# Fitting an antibody Fv to a P-II family nitrogen regulator

A protein surface that mixes charged and nonpolar groups poses a double problem: a binder must cover the nonpolar atoms while giving the charges partners or access to water. The site studied here, on a P-II family nitrogen regulator from the Bacteroidota/Chlorobiota group, is such a surface.

Target sequence: MKEIKAFIRPNKVYDIVDKLKDAGFENITVSEAEGIGKFQDEKAFVSLMYSFTDSKIAKLEMVVKKKDVDSIVHIISEHGKTHEPGDGIIYVSDVERAYRVKTGLKNGF

Starting antibody Fv: VH: QVQLVQSGAEVKKPGASVKVSCKASGYTFTDFIMHWVRQAPGQGLEWMGRIAPRTGEAKYAPRLQDRVTMTRDTSTSTVYMELSSLRSEDTAVYYCASGEYPMAYWGQGTTVTVSS VL: DVVMTQSPLSLPVTLGQPASISCKSSQSVELPLGLIFLNWFQQRPGQSPRRLIYQGSKRDPGVPDRFSGSGSGTDFTLKISRVEAEDVGVYYCLQILSYPYLFGQGTRLEIK

Modelled complex:
């Protein structure tokens, strides 16, 4: 299984969640976060301006089958992009083990 | 120009099954979840479940889970809802509904009458 | 399950007067960032339901501006600023946060 963690523009979240649910991906955790960071990199003049100053960020978290990752990333990118710096980032990582809180056992690996 | 066109009215006996179709046009069939909602005479709306046309995956209301099956045919842009072991309480108008945010578009309804 | 409770269930209104319909959920249908998972539907006599409001407050295309949705958390309201004869019907709220999706019981709006 894979975890998807997306940091996206707050005003794009409803549409992304709606499109993910339309595609059958309905187990989504949404949270509000604040992005902190500043720097001037001589090689990165444009995209960092919005990332540095945007105090509100939406965070989406999902645990999904490996085969579904490309579809989900596509949906988040297509419906989250504005073609401007600060559109966000999507991380994909392995889920080593998962447990049900109710039972604690047998639903992991 | 979006249309959801449902099959015609049905009269069934208790214990039988009914299969209602909903054909979508005017939008990309696999873009939206198809929901089914029913309404008994003089009663409110009851959500029955939904199917994702892209994958064929369905989820059902717990009250109906043992008796309802939803399928789709992407080649004809059609969703089917089958309800088995019919009872008089299943007499209702059955609607399909789809579209973004969801249920933007509704079918015309299919009357199913279950009588002894 | 997120249960929806509407009030009143029957709403007689004089033409041209305002109407207000309450919808309360058993748990919040609002997530962070103002995400509201509540829609309103109208069903005129003999017709299919029609969505009026999505995201708690946004009107569908073609819905007159005399209809407005508001609320947050667990408490939501549909208002009609001046009731017209064509507004007769039953109004339903629907939570779309989690399955099973549940409608409110319906509010029947009638002209006195």
């Amino acid at each position: 299984m894979k975890e998807i963690k997306a940091f996206i523009r707050p005003n794009k979240v409803y549409d992304i969640v709606d499109k993910l649910k339309d595609a059958g991906f309905e187990n989504i955790t949404v949270s509000e976060a604040e992005g902190i960071g500043k720097f001037q990199d001589e090689k990165a003049f444009v995209s960092l301006m919005y990332s540095f100053t945007d105090s509100k960020i939406a965070k989406l978290e999902m645990v999904v089958k490996k085969k579904d990752v490309d579809s989900i990333v596509h949906i988040i990118s297509e419906h989250g992009k504005t073609h401007e710096p600060g559109d966000g980032i999507i991380y994909v990582s392995d889920v080593e083990r998962a447990y049900r809180v109710k039972t604690g056992l047998k639903n992991g690996f | 120009q979006v249309q959801l066109v449902q099959s015609g009215a049905e009269v069934k006996k208790p214990g039988a099954s009914v299969k209602v179709s909903c054909k979508a046009s005017g939008y990309t069939f696999t873009d939206f979840i198809m929901h089914w909602v029913r309404q008994a005479p003089g009663q409110g709306l009851e959500w029955m479940g939904r199917i994702a046309p892209r994958t064929g995956e369905a989820k059902y209301a717990p009250r109906l889970q043992d008796r309802v099956t939803m399928t789709r045919d992407t080649s004809t842009s059609t969703v089917y809802m089958e309800l088995s072991s019919l009872r008089s309480e299943d007499t209702a108008v059955y609607y399909c509904a789809s579209g973004e945010y969801p249920m933007a578009y509704w079918g015309q309804g299919t009357t199913v009458t279950v009588s002894s | 399950d997120v249960v929806m409770t509407q009030s009143p269930l029957s709403l007689p209104v004089t033409l041209g007067q305002p109407a207000s319909i309450s919808c309360k959920s058993s748990q919040s249908v609002e997530l962070p960032l103002g995400l509201i998972f509540l829609n309103w539907f109208q069903q005129r006599p003999g017709q299919s339901p029609r969505r009026l409001i999505y995201q708690g407050s946004k009107r569908d295309p073609g819905v007159p501006d005399r209809f407005s949705g508001s609320g947050s958390g667990t408490d939501f309201t549909l208002k009609i600023s001046r009731v017209e004869a064509e507004d007769v019907g039953v109004y339903y709220c629907l939570q779309i946060l989690s399955y099973p999706y549940l409608f409110g019981q319906g509010t029947r709006l009638e002209i006195k």

Residues are numbered sequentially along each chain, not by an antibody convention. Structures and outcomes alike were computed, not measured, with each change judged from the modelled interface.

The site centred on a helical stretch of the target carrying Tyr14, Asp15, Val17, Asp18, Lys19, Lys21 and Asp22, followed by Glu26 in a loop and a strand running from Val30 to Glu32. At the start, light CDR-L1 lay against the helix and strand, heavy CDR-H3 met the helix, and heavy CDR-H2 and light CDR-L3 reached target Glu26.

## Round 1: Heavy Asp31 to Arg

Changing heavy Asp31 to Arg in CDR-H1 left the variant behind the starting design in the prediction. The aspartate had only grazed target Asp22. Arginine might have complemented that acid, but it lay near target Lys19, where repulsion between positive charges probably counted against it.

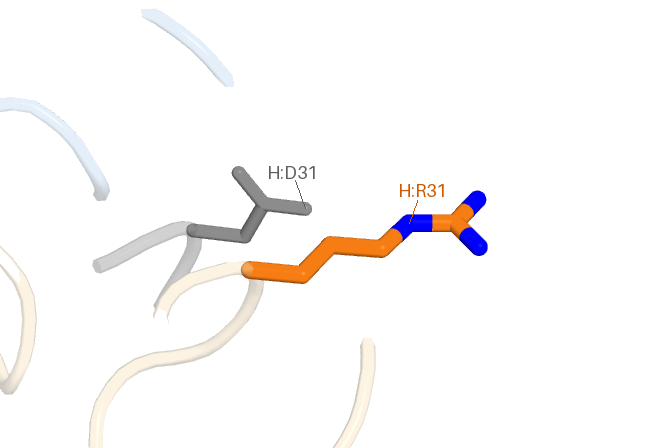
Heavy Asp31 to Arg, with the old side chain gray and the new one orange; target residues, blue in these close-ups, are too distant to be drawn here. The close-ups each come from a single predicted structure, whose polar contacts are dashed; the text goes by what most predictions agree on, which may be fewer bonds.

## Round 2: Light Leu33 to Arg

With light Leu33 changed to Arg in CDR-L1, the design came out far behind in the prediction. Leucine had rested against target Glu32 and Ala58, whereas the variant could not be placed reliably. Despite the nearby glutamate, this spot seems to suit nonpolar packing better than a long, charged side chain.

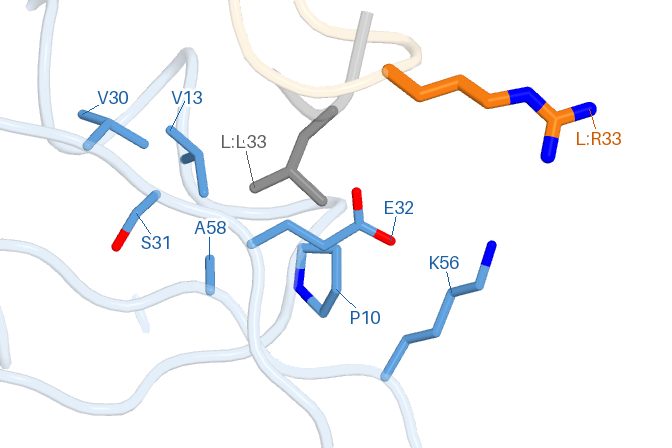
Light Leu33 to Arg among target Pro10, Val13, Glu32 and Ala58.

## Round 3: Light Tyr101 to Asn

Light Tyr101 to Asn, in CDR-L3, also fell far behind in the prediction. The tyrosine had only brushed target Lys21, yet without it the model found no dependable arrangement. So slight a contact does not explain the loss; the ring may support the antibody's own loops.

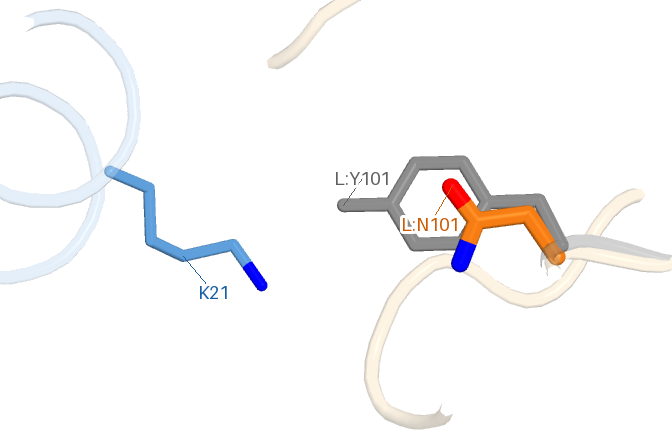
Light Tyr101 to Asn near target Lys21, with the variant laid onto the earlier pose.

## Round 4: Light Tyr101 to Leu

Changing light Tyr101 to Leu put the design behind in the prediction, though less severely. The light touch on target Lys21 again gave way to an uncertain pose. Leucine's nonpolar bulk may replace part of what tyrosine supplies, but it has neither the ring nor the hydroxyl.

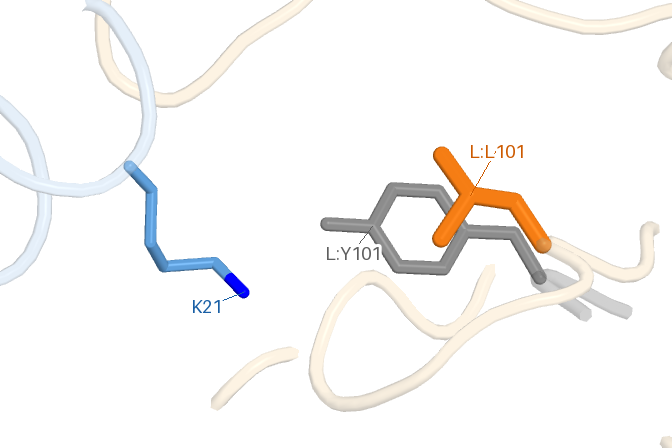
Light Tyr101 to Leu near target Lys21.

## Round 5: Heavy Arg50 to Lys

The variant with heavy Arg50 changed to Lys in CDR-H2 came out behind in the prediction. Both residues formed a salt bridge with target Glu26, so charge alone did not decide the matter. Arginine's flat guanidinium group can engage both oxygens of a carboxylate and perhaps fitted better.

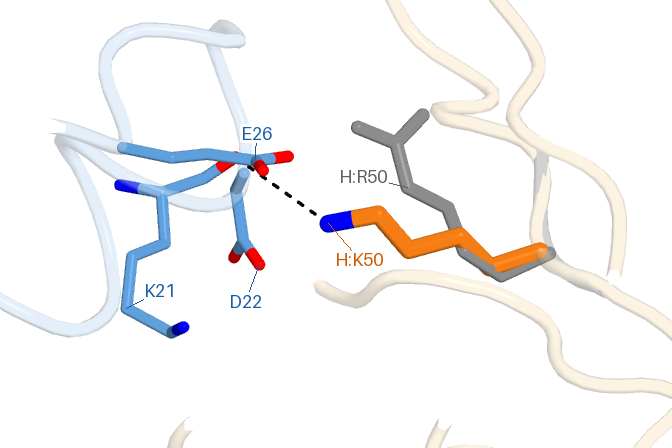
Heavy Arg50 to Lys near target Lys21, Asp22 and Glu26, with the old binder laid onto the new pose.

## Round 6: Light Pro32 to Val

Light Pro32 to Val, in CDR-L1, came out ahead in the prediction. Proline had skimmed target Val30 and Glu32, while valine settled against Val30 and Ser31. Its branched side chain, and perhaps a backbone freed from the proline ring, appeared to fit the strand more closely. This became the best design so far, and light Val32 was carried forward.

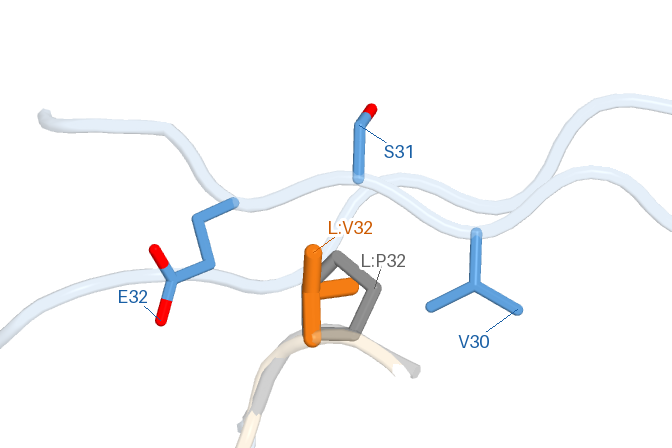
Light Pro32 to Val beside target Val30, Ser31 and Glu32.

## Round 7: Light Leu33 to Phe

Changing light Leu33 to Phe left the variant behind the best design so far in the prediction. The ring kept leucine's contacts with target Glu32 and Ala58 and reached Pro10 as well. The wider reach brought no benefit, and the contacts do not show why.

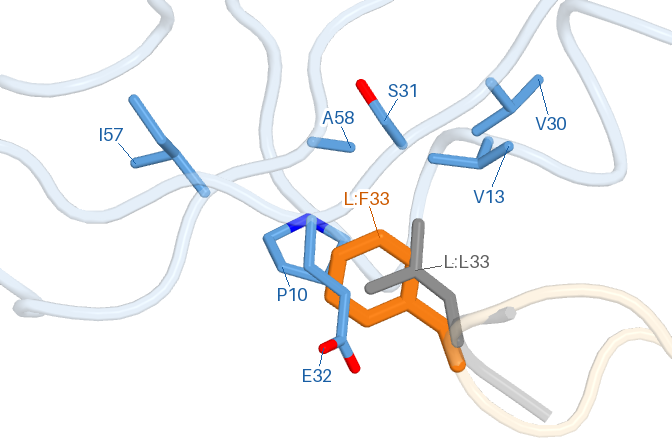
Light Leu33 to Phe among target Pro10, Val13, Glu32 and Ala58.

## Round 8: Heavy Ile33 to Met, light Leu33 to Phe and light Leu35 to Phe

Heavy Ile33 to Met, light Leu33 to Phe and light Leu35 to Phe together came out behind in the prediction. Methionine, in CDR-H1, lay against target Asp22 as isoleucine had. Light Phe33 still met target Glu32 and Ala58, light Phe35 still met Val13 and Tyr14, and both now touched Pro10. Light Phe33 had already fallen behind alone, so the other two changes could not be judged separately.

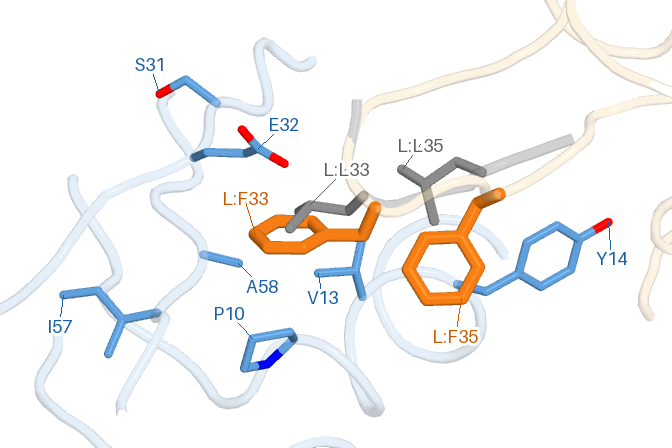
Light Leu33 to Phe and Leu35 to Phe near target Pro10, Val13, Tyr14, Glu32 and Ala58.

## Round 9: Light Leu33 to Pro, Ile36 to Leu and Phe37 to Leu

In CDR-L1, changing light Leu33 to Pro, Ile36 to Leu and Phe37 to Leu put the design far behind in the prediction. Leu33 had covered target Glu32 and Ala58, the Ile36 backbone had hydrogen-bonded to target Tyr14, and Phe37 had lain against Tyr14 and Val17. No trustworthy pose remained. Proline may have distorted the loop, or the missing ring may have loosened the packing.

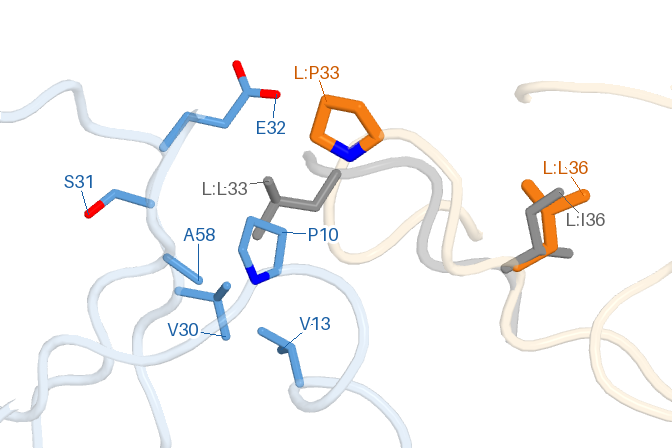
Light Leu33 to Pro and Ile36 to Leu near target Val13, Glu32 and Ala58, with the variant laid onto the earlier pose.

## Round 10: Heavy Phe32 to Tyr

Heavy Phe32 to Tyr, in CDR-H1, came out about level in the prediction. Either ring only grazed target Lys19 and Asp22, so the added hydroxyl apparently found little to do. Nearby, heavy Tyr101 stopped packing against target Asp15. The change was not kept.

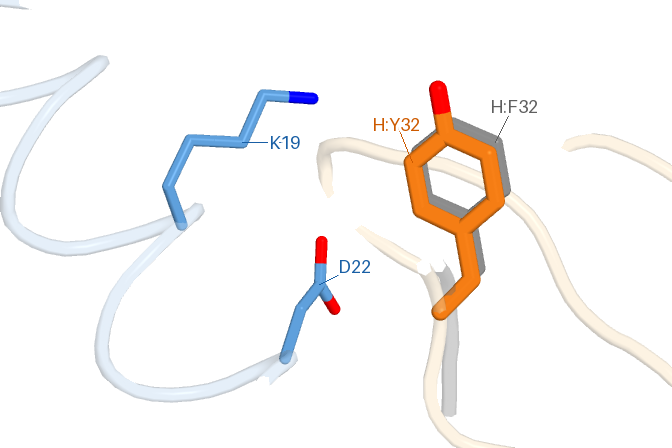
Heavy Phe32 to Tyr near target Lys19 and Asp22.

## Round 11: Heavy Phe32 to Asn, Arg50 to Tyr and Tyr101 to Asn

A variant combining heavy Phe32 to Asn, Arg50 to Tyr and Tyr101 to Asn came out behind in the prediction. Heavy position 32 stayed marginal. Tyr50 replaced the salt bridge to target Glu26 with a hydrogen bond and packing, while light Tyr99 lost its hold on that glutamate. In CDR-H3, Asn101 kept the backbone hydrogen bond to target Asp18 but gave up tyrosine's packing on Tyr14, Asp15 and Asp18 and its hydrogen bond to Asp15.

Gains elsewhere, including a backbone hydrogen bond from light Leu97 to target Lys21, did not compensate. Losing either the ring or the charge pair could account for the result.

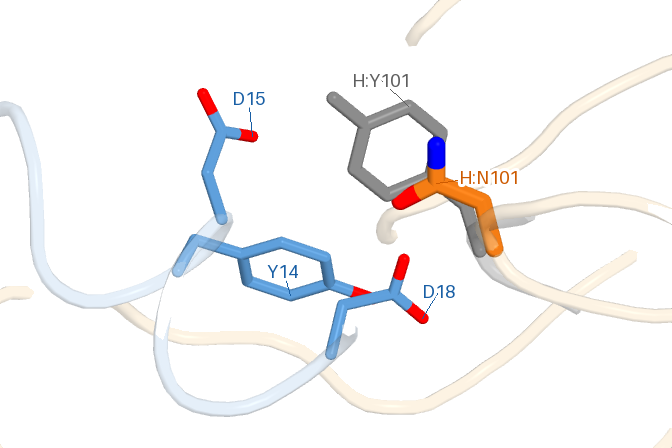
Heavy Tyr101 to Asn beside target Tyr14, Asp15 and Asp18.

## Round 12: Heavy Asp31 to Tyr, heavy Lys59 to Gln and light Phe37 to Met

Changing heavy Asp31 to Tyr, heavy Lys59 to Gln and light Phe37 to Met left the design far behind in the prediction. The complex could no longer be modelled with confidence. The two heavy residues had only skimmed target Asp22 and Glu26, respectively, whereas light Phe37 had covered Tyr14 and Val17. Its ring was also removed in round 9, making it a suspect, though it was never changed alone.

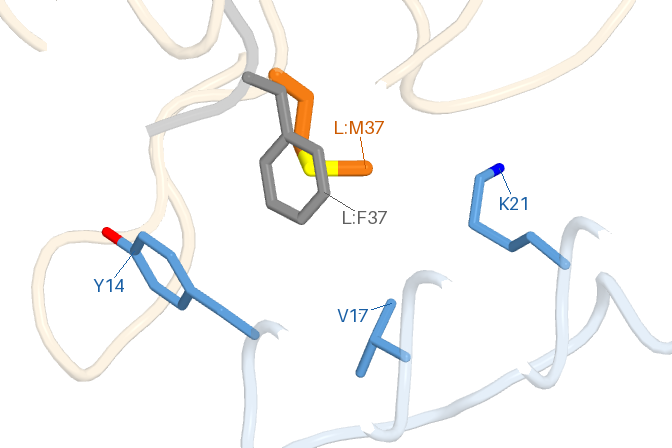
Light Phe37 to Met near target Tyr14, Val17 and Lys21.

## Round 13: Light Leu97 to Tyr

Light Leu97 to Tyr, in CDR-L3, came out far behind in the prediction. Leucine had lightly touched target Lys21, and tyrosine made no consistent contact with the target. That small difference does not explain the result, although the larger ring may have disturbed the loop.

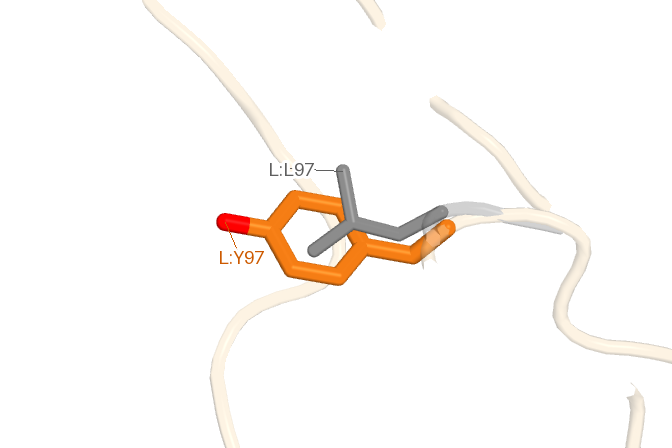
Light Leu97 to Tyr, with no target residue near enough to be drawn.

## Round 14: Heavy Ile33 to Ala

With heavy Ile33 changed to Ala, the design moved ahead in the prediction. Alanine kept the packing against target Asp22 and added a backbone hydrogen bond to it, while heavy Ala52 came to rest on target Ala23. Removing bulk probably let the heavy chain sit closer. Heavy Glu100 also lost both its salt bridge with target Lys19 and its unfavorable closeness to Asp18. Heavy Ala33 joined light Val32 in the best design so far.

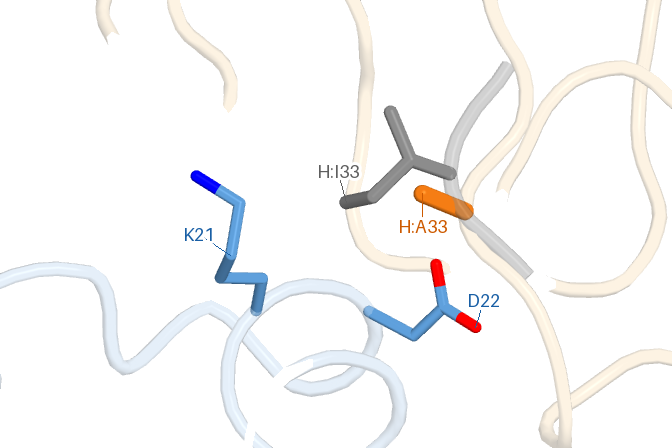
Heavy Ile33 to Ala beside target Lys21 and Asp22.

## Round 15: Heavy Phe32 to Tyr, heavy Glu100 to Arg and light Tyr99 to Ser

Heavy Phe32 to Tyr, heavy Glu100 to Arg and light Tyr99 to Ser together came out ahead in the prediction. In CDR-H3, Glu100 had by now only brushed target Asp18, whereas Arg100 formed a salt bridge with Asp15. Light Ser99 kept a hydrogen bond to target Glu26 without the ring's packing, and heavy Tyr32 remained peripheral. A positive charge suits this acidic part of the helix, but its contribution was not isolated. All three changes were carried forward.

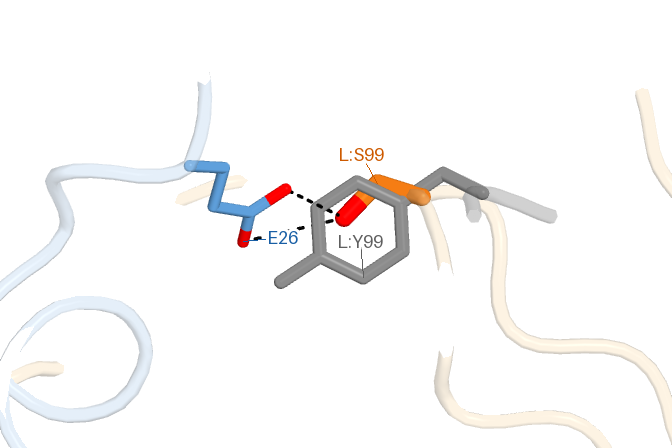
Light Tyr99 to Ser beside target Glu26.

## Round 16: Light Leu33 to Val, Ile96 to Leu and Ser99 to Asn

The combination of light Leu33 to Val, Ile96 to Leu and Ser99 to Asn fell far behind in the prediction. The shorter Val33 touched target Val13 and Glu32 but no longer Ala58. Leu96, in CDR-L3, preserved the backbone hydrogen bond to target Lys21, while Asn99 lost serine's hydrogen bond to Glu26. Light Ile36 also lost its backbone bond to target Tyr14, and heavy Tyr101 its packing on Asp15, suggesting a disturbance that spread across the interface.

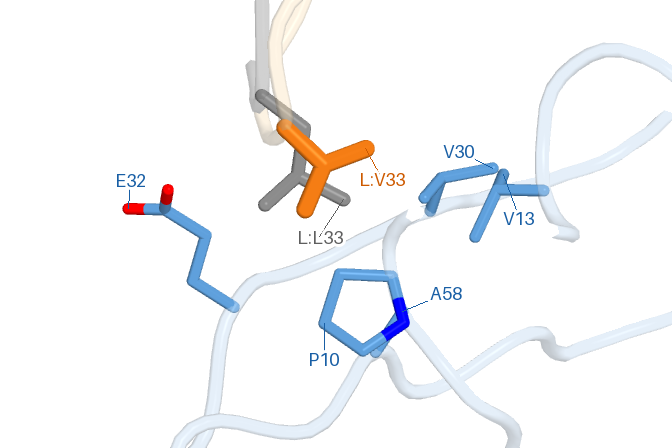
Light Leu33 to Val among target Pro10, Val13, Glu32 and Ala58.

## Round 17: Light Leu33 to Phe

This time, light Leu33 to Phe came out roughly even with the best design so far in the prediction. The ring retained target Glu32 and Ala58 and added Pro10, Val13 and Lys56. Compared with round 7, the altered antibody seemed to accommodate it better, but the extra packing still gave no advantage, and leucine stayed.

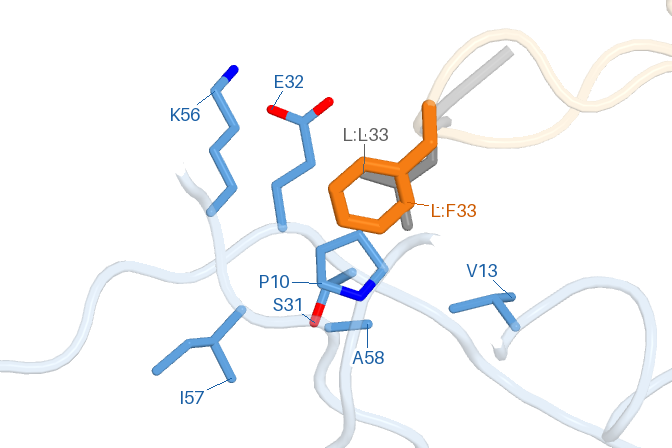
Light Leu33 to Phe among target Pro10, Val13, Glu32, Lys56 and Ala58.

## The resulting design

The best design overall was that of round 15, carrying heavy Tyr32, Ala33 and Arg100 with light Val32 and Ser99. It came out far ahead of the start in the prediction, with a confidently modelled interface.

Final sequence: VH: QVQLVQSGAEVKKPGASVKVSCKASGYTFTDYAMHWVRQAPGQGLEWMGRIAPRTGEAKYAPRLQDRVTMTRDTSTSTVYMELSSLRSEDTAVYYCASGRYPMAYWGQGTTVTVSS VL: DVVMTQSPLSLPVTLGQPASISCKSSQSVELVLGLIFLNWFQQRPGQSPRRLIYQGSKRDPGVPDRFSGSGSGTDFTLKISRVEAEDVGVYYCLQILSSPYLFGQGTRLEIK

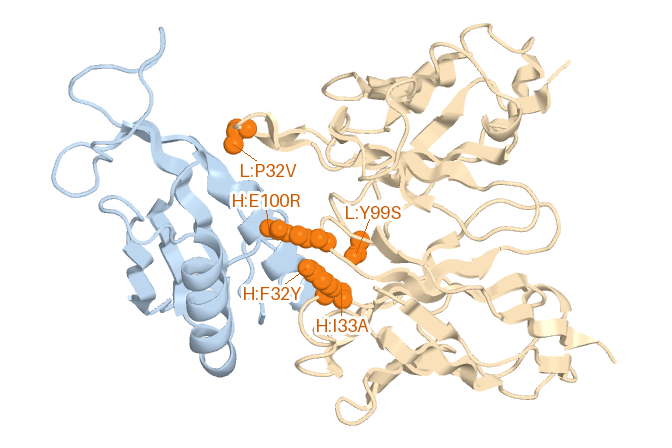
The final complex, with the target pale blue, the binder pale orange and side chains that differ from the start shown as orange spheres.

## What this target wants from a binder

Over the target's nonpolar atoms, the predictions favor a closely fitted CDR-L1: light Val32 on target Val30 and Ser31, light Leu33 on Glu32 and Ala58, and light Leu35 and Phe37 around Val13, Tyr14 and Val17. Light Gln55 and the backbone of light Ile36 complete the hold on target Tyr14, while the ring of heavy Tyr101 spans Tyr14, Asp15 and Asp18.

For the target's acids, they favor heavy Arg50 and a hydroxyl at light position 99 beside Glu26, and a small residue at heavy position 33 against Asp22. Heavy Arg100 pairs with target Asp15, though its support comes from a combined change. Light Ile96, Leu97 and Tyr101 are best retained: in the final model they hydrogen-bonded to target Lys21, the first two through backbone atoms.

The predictions argue against arginine at heavy position 31 near target Lys19, arginine at light position 33, lysine at heavy position 50 and tyrosine at light position 97. Larger rings in CDR-L1 offered no gain, and even residues that scarcely touched the target could be costly to replace.